The starting design is a 70-residue minibinder that lays two helices against an AsnC family transcriptional regulator from Hyphomicrobiales.

Target sequence: MVSDLELRILRKLQADGRMTNAALAEAVNLSAASCHRYKQKLLQDGLISSIRAHVRPEAVHLSTLVMVGVVLDQSTQESLSEFEKAICCNELKGVLDCYLVSGEYDYILKIRVRDIEAFNRLHANHLIRLPRVSQLRTFFVLKAVRDNELLPF

Starting binder sequence: GSSRREALLREPNRALLEGIEKLAKEQLENGIDAESVKKAKKYFESAQKSYNPADAELYQKVEELIEQLQ

Backbone model:
Amino acid sequence: MVSDLELRILRKLQADGRMTNAALAEAVNLSAASCHRYKQKLLQDGLISSIRAHVRPEAVHLSTLVMVGVVLDQSTQESLSEFEKAICCNELKGVLDCYLVSGEYDYILKIRVRDIEAFNRLHANHLIRLPRVSQLRTFFVLKAVRDNELLPF
Amino acid sequence: GSSRREALLREPNRALLEGIEKLAKEQLENGIDAESVKKAKKYFESAQKSYNPADAELYQKVEELIEQLQ
């Protein structure tokens, strides 16, 4: 159960992951020792999953964002499991996320690649070869109207 | 089979052409931006590398829209 104090610490760290322990302690009205202990607990318990730089995709030449809807030939647990094992293969590095969804698709993939040609290679060499795939539907993202990863709590 | 594989391989190019069409129409309606025109032209060049005669009408429609952005 996350306390109100722990929520305040999480908010500060989400906003600035480089925040020093001293600055964090001051911001949430704790001693340095108490703040360090709470922060270590949040990390140890997995409430803070990681602290990372947020890299702009354009800066690393991954400007092309594509969403792909996947339909499998069968919706059995075996088919889902077989597909899921394959989608986690390290050769599919451009596939950032894969979600099992309700509706007409079984999965939605979020993909970042260098350009259209890179997507076409990923598609032809890997996506269409994934097990159980019956249909793929490609949605090239033309504009990122809102791209906010910050949790609102 | 071969027909199903061909349909799967053709799908991304059709999606790309439809995306270019949407982008070009938005630009003609709301105001032309140099970066959007550059993207539309570059994407169309990519689509042309995978030309399929079954999509000829879509290619012509998209090409005409891109010409209006100049």

On the binder's first helix, Leu8 and Leu9 rest against the target's Ile128, Glu11 hydrogen bonds to Thr138, Pro12 meets Phe119 and His123, and Leu16 lies against Ile116 and Phe140. On its second helix, Tyr43 and Ser46 cover the target's Ile116, while Lys49 forms a salt bridge with Glu117. All structures and binding effects described here are predicted by computation rather than measured in a laboratory.

## Candidate 1

L9I, S36Y and Y43W together bring a predicted improvement and become the baseline. The binder's Trp43 keeps the contact with Ile116 and extends to Phe140 and Leu142, while Tyr36 reaches the target's Lys143. Ile9 retains Ile128 but loses Ala124. Broader nonpolar coverage may explain the gain, though no mutation is isolated.

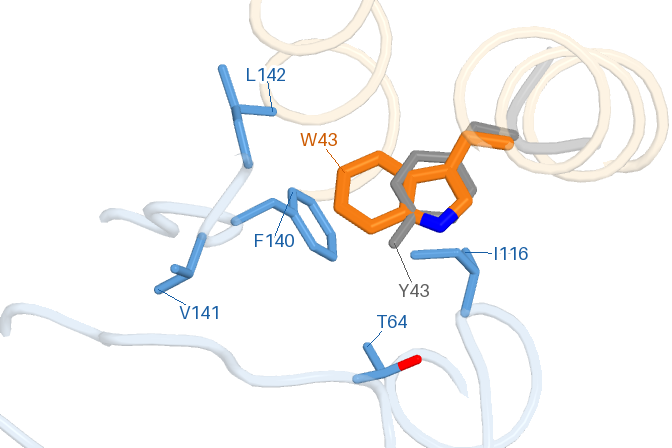
Y43W beside target Ile116, Phe140 and Leu142, with the old side chain gray, the new one orange and target residues blue. Throughout, dashed lines are the polar contacts of just the one model drawn; a bond that most other predictions lack is treated as absent in the text.

## Candidate 2

R5N, E11R, E18D and K22F may render the binder far less potent than the baseline, by prediction. The binder's Glu11 and Glu18 lose their salt bridges to the target's Arg137, and the hydrogen bonds to Thr138 disappear. Arg11 plausibly adds charge repulsion. Asn5 makes no lasting contact, while Phe22 still meets Leu142.

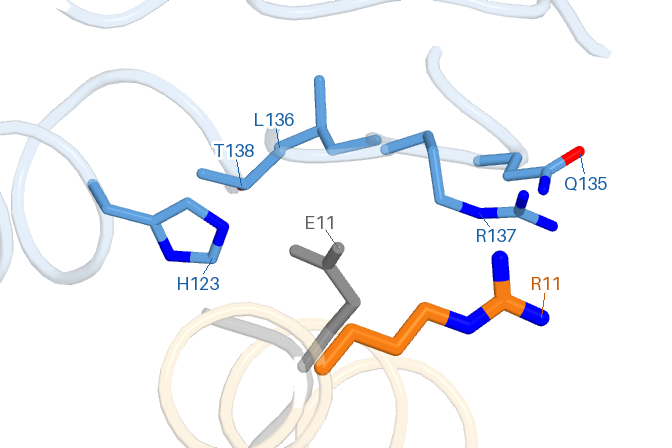
E11R near target Arg137 and Thr138.

## Candidate 3

L8M, I9R and W43Y are predicted to be a neutral change, so the baseline stands. The binder's Met8 loses Ile128, Arg9 keeps that contact but approaches the like-charged Arg129, and Tyr43 touches only Ile116. These apparent losses leave the even outcome unexplained, and suggest that tryptophan is not indispensable.

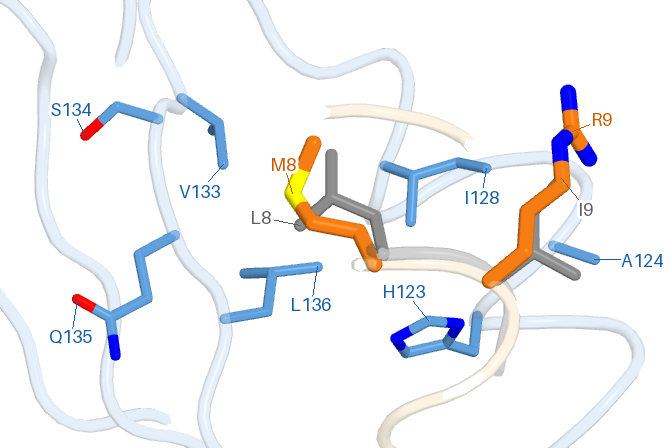
L8M and I9R near target Ile128, Gln135 and Leu136.

## Candidate 4

Per the model, binding after P12S, G19A, Y36T and W43H moves sharply downward. No reliable placement on the target emerges. Shrinking the binder's Pro12, Tyr36 and Trp43 could weaken packing at His123, Lys143 and Phe140 respectively, but this is inferred from the baseline alone.

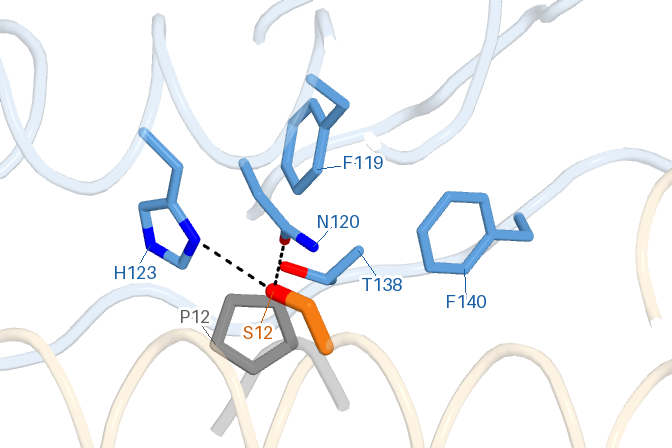
P12S near target Phe119 and His123.

## Candidate 5

For L16Y, Y36E and K39V, the prediction is a large impairment. The binder's Tyr16 still meets Ile116 and Phe140, but Glu36 leaves Lys143, and Val39 cannot donate lysine's hydrogen bond to the Leu142 backbone. Trp43 also loses Ile116, and Ser46 its bond to Glu117, suggesting that the second helix loosens.

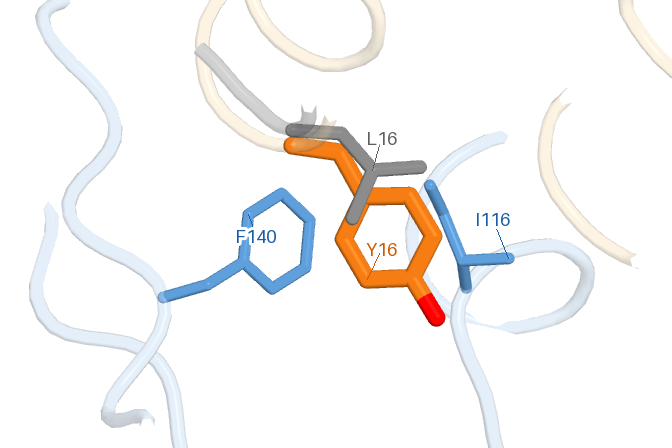
L16Y beside target Ile116 and Phe140.

## Candidate 6

R5G, E11A and L16D are expected to make the binder much less potent, and its position becomes uncertain. Ala11 cannot reproduce glutamate's bonds to the target's Arg137 and Thr138. Asp16 would put a charge against nonpolar Ile116 and Phe140, which is probably costly.

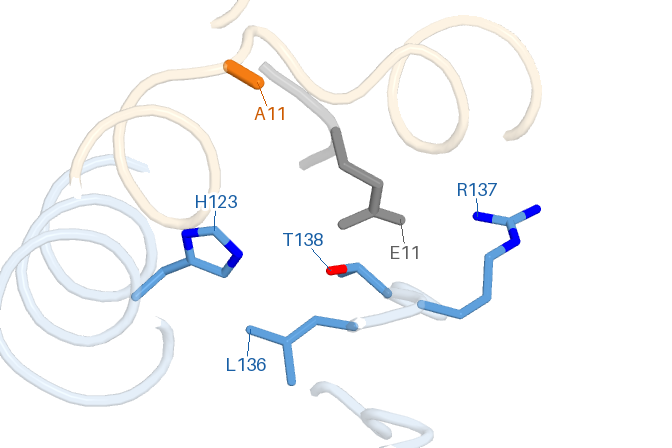
E11A, laid onto the earlier design's pose, near target Arg137 and Thr138.

## Candidate 7

R4K, E11D, G19P and Y36W give a far worse predicted binder, with no dependable bound arrangement. The shorter Asp11 may fall short of the target's Arg137 and Thr138. Pro19, lacking a backbone amide hydrogen, could distort the first helix near Leu142.

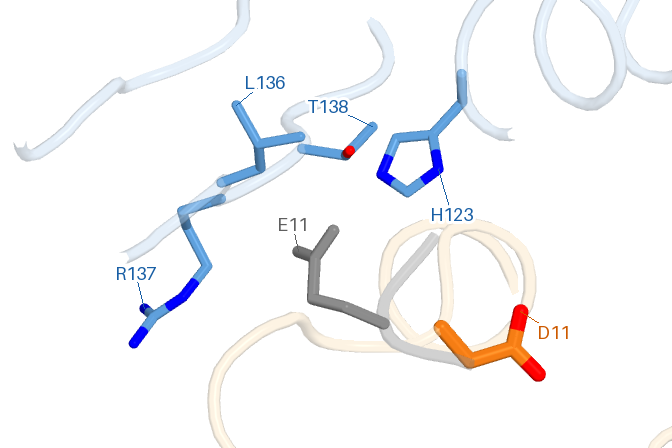
E11D near target Arg137 and Thr138.

## Candidate 8

Modelled binding falls steeply after R5V, L8F, G19V and K39W, and no convincing complex forms. The binder's Phe8 may be too rigid for leucine's place among Ile128, Gln135 and Leu136. Val19 and Trp39 both add bulk near the target's Leu142, where Lys39 supplies a backbone hydrogen bond in the baseline.

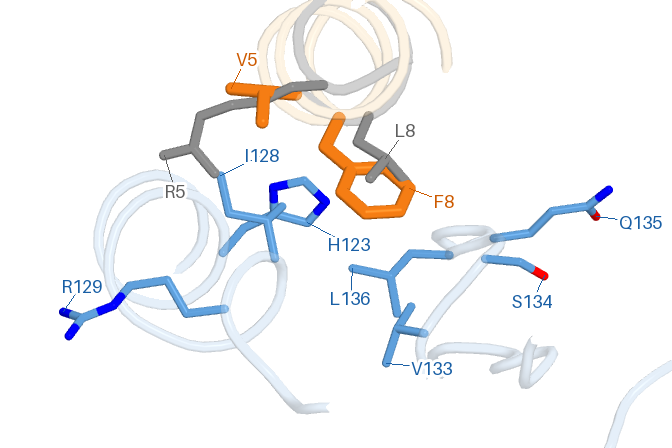
L8F and R5V near target Ile128, Arg129 and Leu136.

## Candidate 9

L8M, P12N and E29K yield a predicted improvement and form the new baseline. The binder's Asn12 gives up Phe119 but keeps His123 and hydrogen bonds to Asn120 and Thr138, as an amide is well equipped to do. Met8 preserves leucine's contacts, Arg5 gains a bond to the Ala124 backbone, and Lys29 stays clear of the target.

The binder's Glu11 meanwhile loses its bonds to Thr138, so Asn12 may be taking over that role.

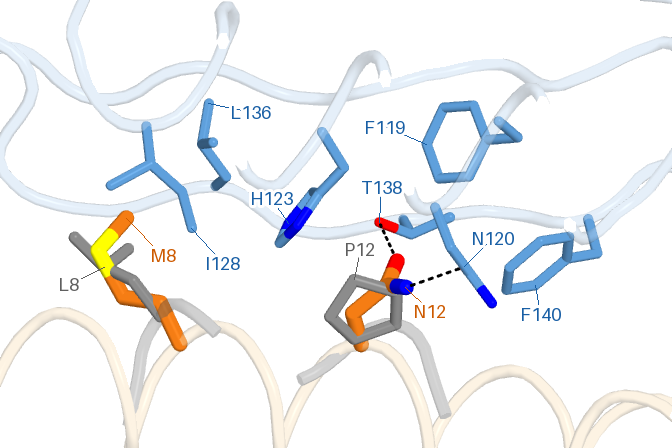
L8M and P12N near target Asn120, His123, Ile128 and Thr138.

## Candidate 10

M8W, A15E, L16P and L23V are predicted to render the binder far less potent, leaving no trustworthy pose. Pro16 probably disrupts the helix where it covers the target's Ile116 and Phe140. Trp8 could crowd Leu136, and Glu15 brings bulk and charge to alanine's place against Thr138 and Phe140.

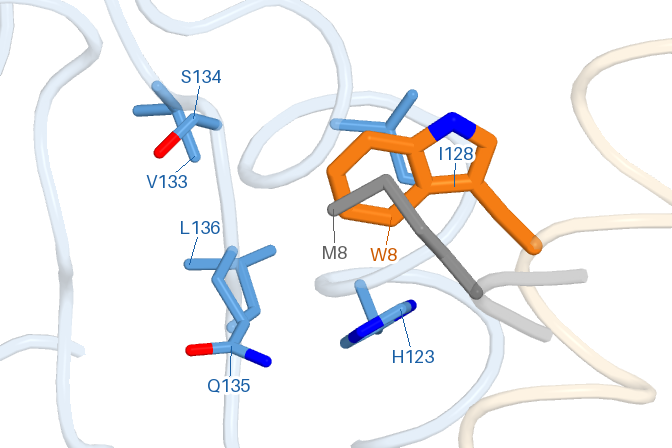
M8W near target Ile128, Gln135 and Leu136.

## Candidate 11

R4K, M8K, A15D and W43F are probably much worse for binding, according to the prediction, which cannot place the binder securely. Lys8 and Asp15 would carry charges toward the target's nonpolar Ile128 and Phe140, while Phe43 offers less surface than tryptophan. Their separate effects are unknown.

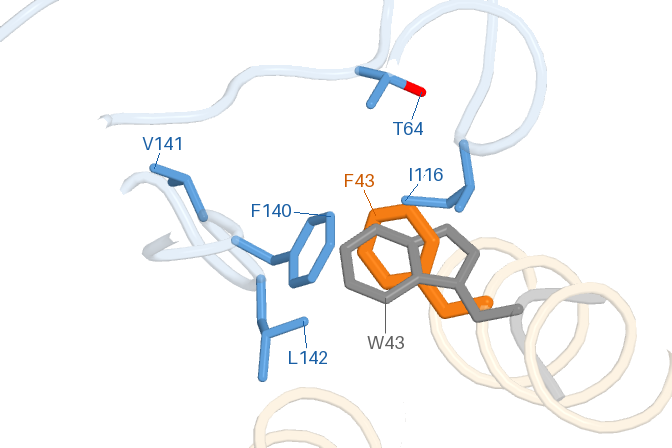
W43F beside target Ile116, Phe140 and Leu142.

## Candidate 12

Per the model, L23F, S46K and K49R send binding sharply downward, without a settled pose. The binder's Ser46 touches Ile116 and bonds to Glu117, and Lys49 pairs with that same glutamate. Although both replacements are positive, their size may crowd this site, outweighing any attraction.

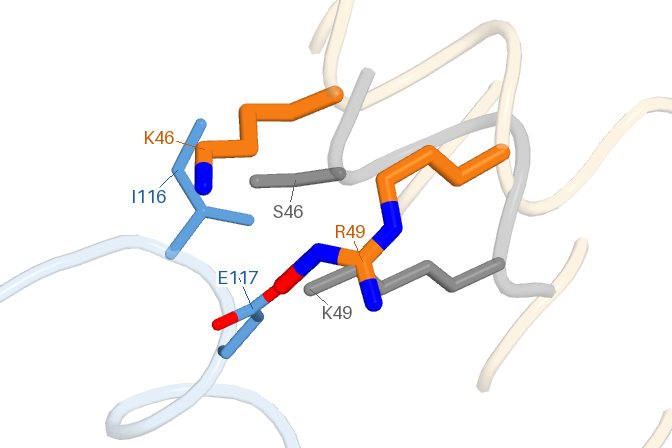
S46K and K49R near target Ile116 and Glu117.

## Candidate 13

With R4L, Y36F and S46N, a large impairment is predicted. The binder's Leu4 cannot keep arginine's hydrogen bond to the Val133 backbone, Phe36 leaves Lys143, and Asn46 only grazes Glu117 and Asn120. Lys39 also loses its bond to Leu142, so the interface appears to weaken at both ends.

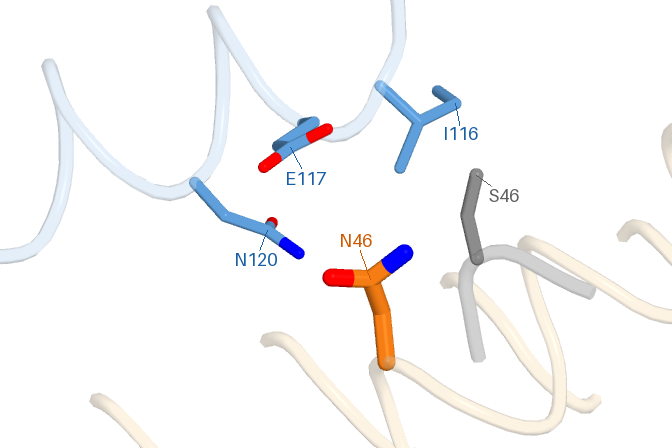
S46N near target Ile116, Glu117 and Asn120.

## Candidate 14

G19A, L23F and K39E may leave the binder less potent than the baseline, as computed. Ala19 gains contact with the target's Phe140, and Phe23 keeps Leu142. However, Glu39 cannot donate a hydrogen bond to the Leu142 backbone, and Tyr36 leaves Lys143. Those losses plausibly outweigh the added packing.

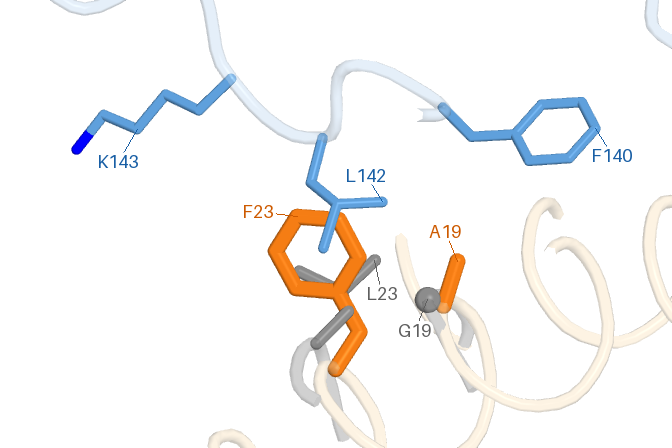
L23F and G19A near target Phe140 and Leu142.

## Candidate 15

A15S, G19A, I32K and S46A make a better predicted binder and are carried forward. The binder's Ser15 hydrogen bonds to Arg137 while staying against Phe140, which Ala19 also reaches. Ala46 gives up serine's hydrogen bond but touches both Ile116 and Glu117, and Lys32 remains away from the target.

Small side chains seem to suit these close approaches. Since G19A also appears in poorer candidates, its own contribution is uncertain.

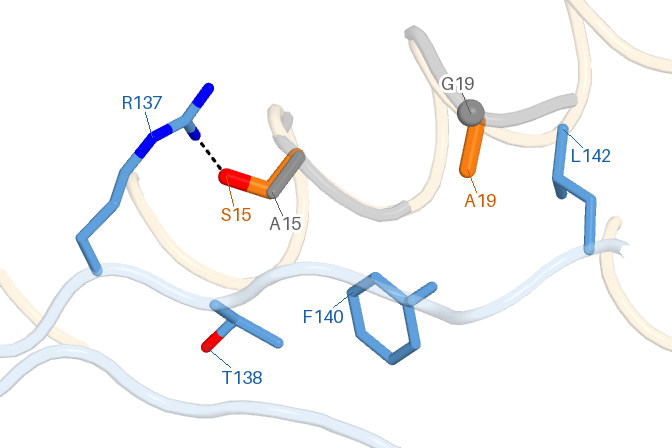
A15S and G19A near target Arg137 and Phe140.

## Candidate 16

Modelled binding moves downward after R4Q, L16F and A46D. The binder's Gln4 loses the bond to the Val133 backbone, and Asp46 only brushes Ile116, perhaps repelled by Glu117. Phe16 retains leucine's partners, but neighbouring Ser15 loses Phe140, suggesting a shift in packing.

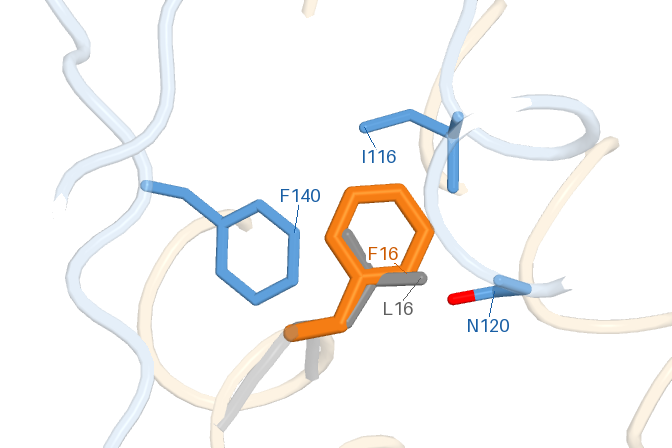
L16F beside target Ile116 and Phe140.

## What the predictions favor

Candidate 15 is the best design overall, with a confidently modelled interface and far better predicted binding than the start. It combines the mutations of candidates 1, 9 and 15.

Final binder sequence: GSSRREAMIRENNRSLLEAIEKLAKEQLKNGKDAEYVKKAKKWFEAAQKSYNPADAELYQKVEELIEQLQ

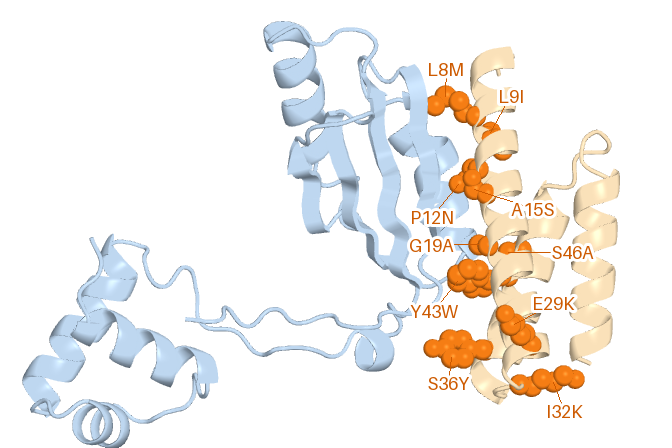
The final complex, with the target pale blue, the binder pale orange and side chains that differ from the start as orange spheres.

The predictions favor nonpolar cover for two target patches. Ile128 and Leu136 suit methionine or leucine at binder position 8. The surface formed by Ile116, Phe140 and Leu142 suits leucine at 16 and a large aromatic at 43, where tryptophan reaches furthest. Small residues fit best at binder positions 15, 19 and 46.

Around this core, the favored polar links join the binder's Asn12 to Asn120 and Thr138, Ser15 to Arg137, and Lys49 to Glu117. The binder's Arg4, Arg5 and Lys39 bond to the target's backbone, while Tyr36 rests on Lys143.

Because mutations come in groups, the cautions remain inferences. The predictions disfavor proline at binder positions 16 and 19, charges at 8, 15 and 16, aromatic bulk at 8 and 16, anything larger than serine at 46, and replacing Arg4, Glu11 or Lys39.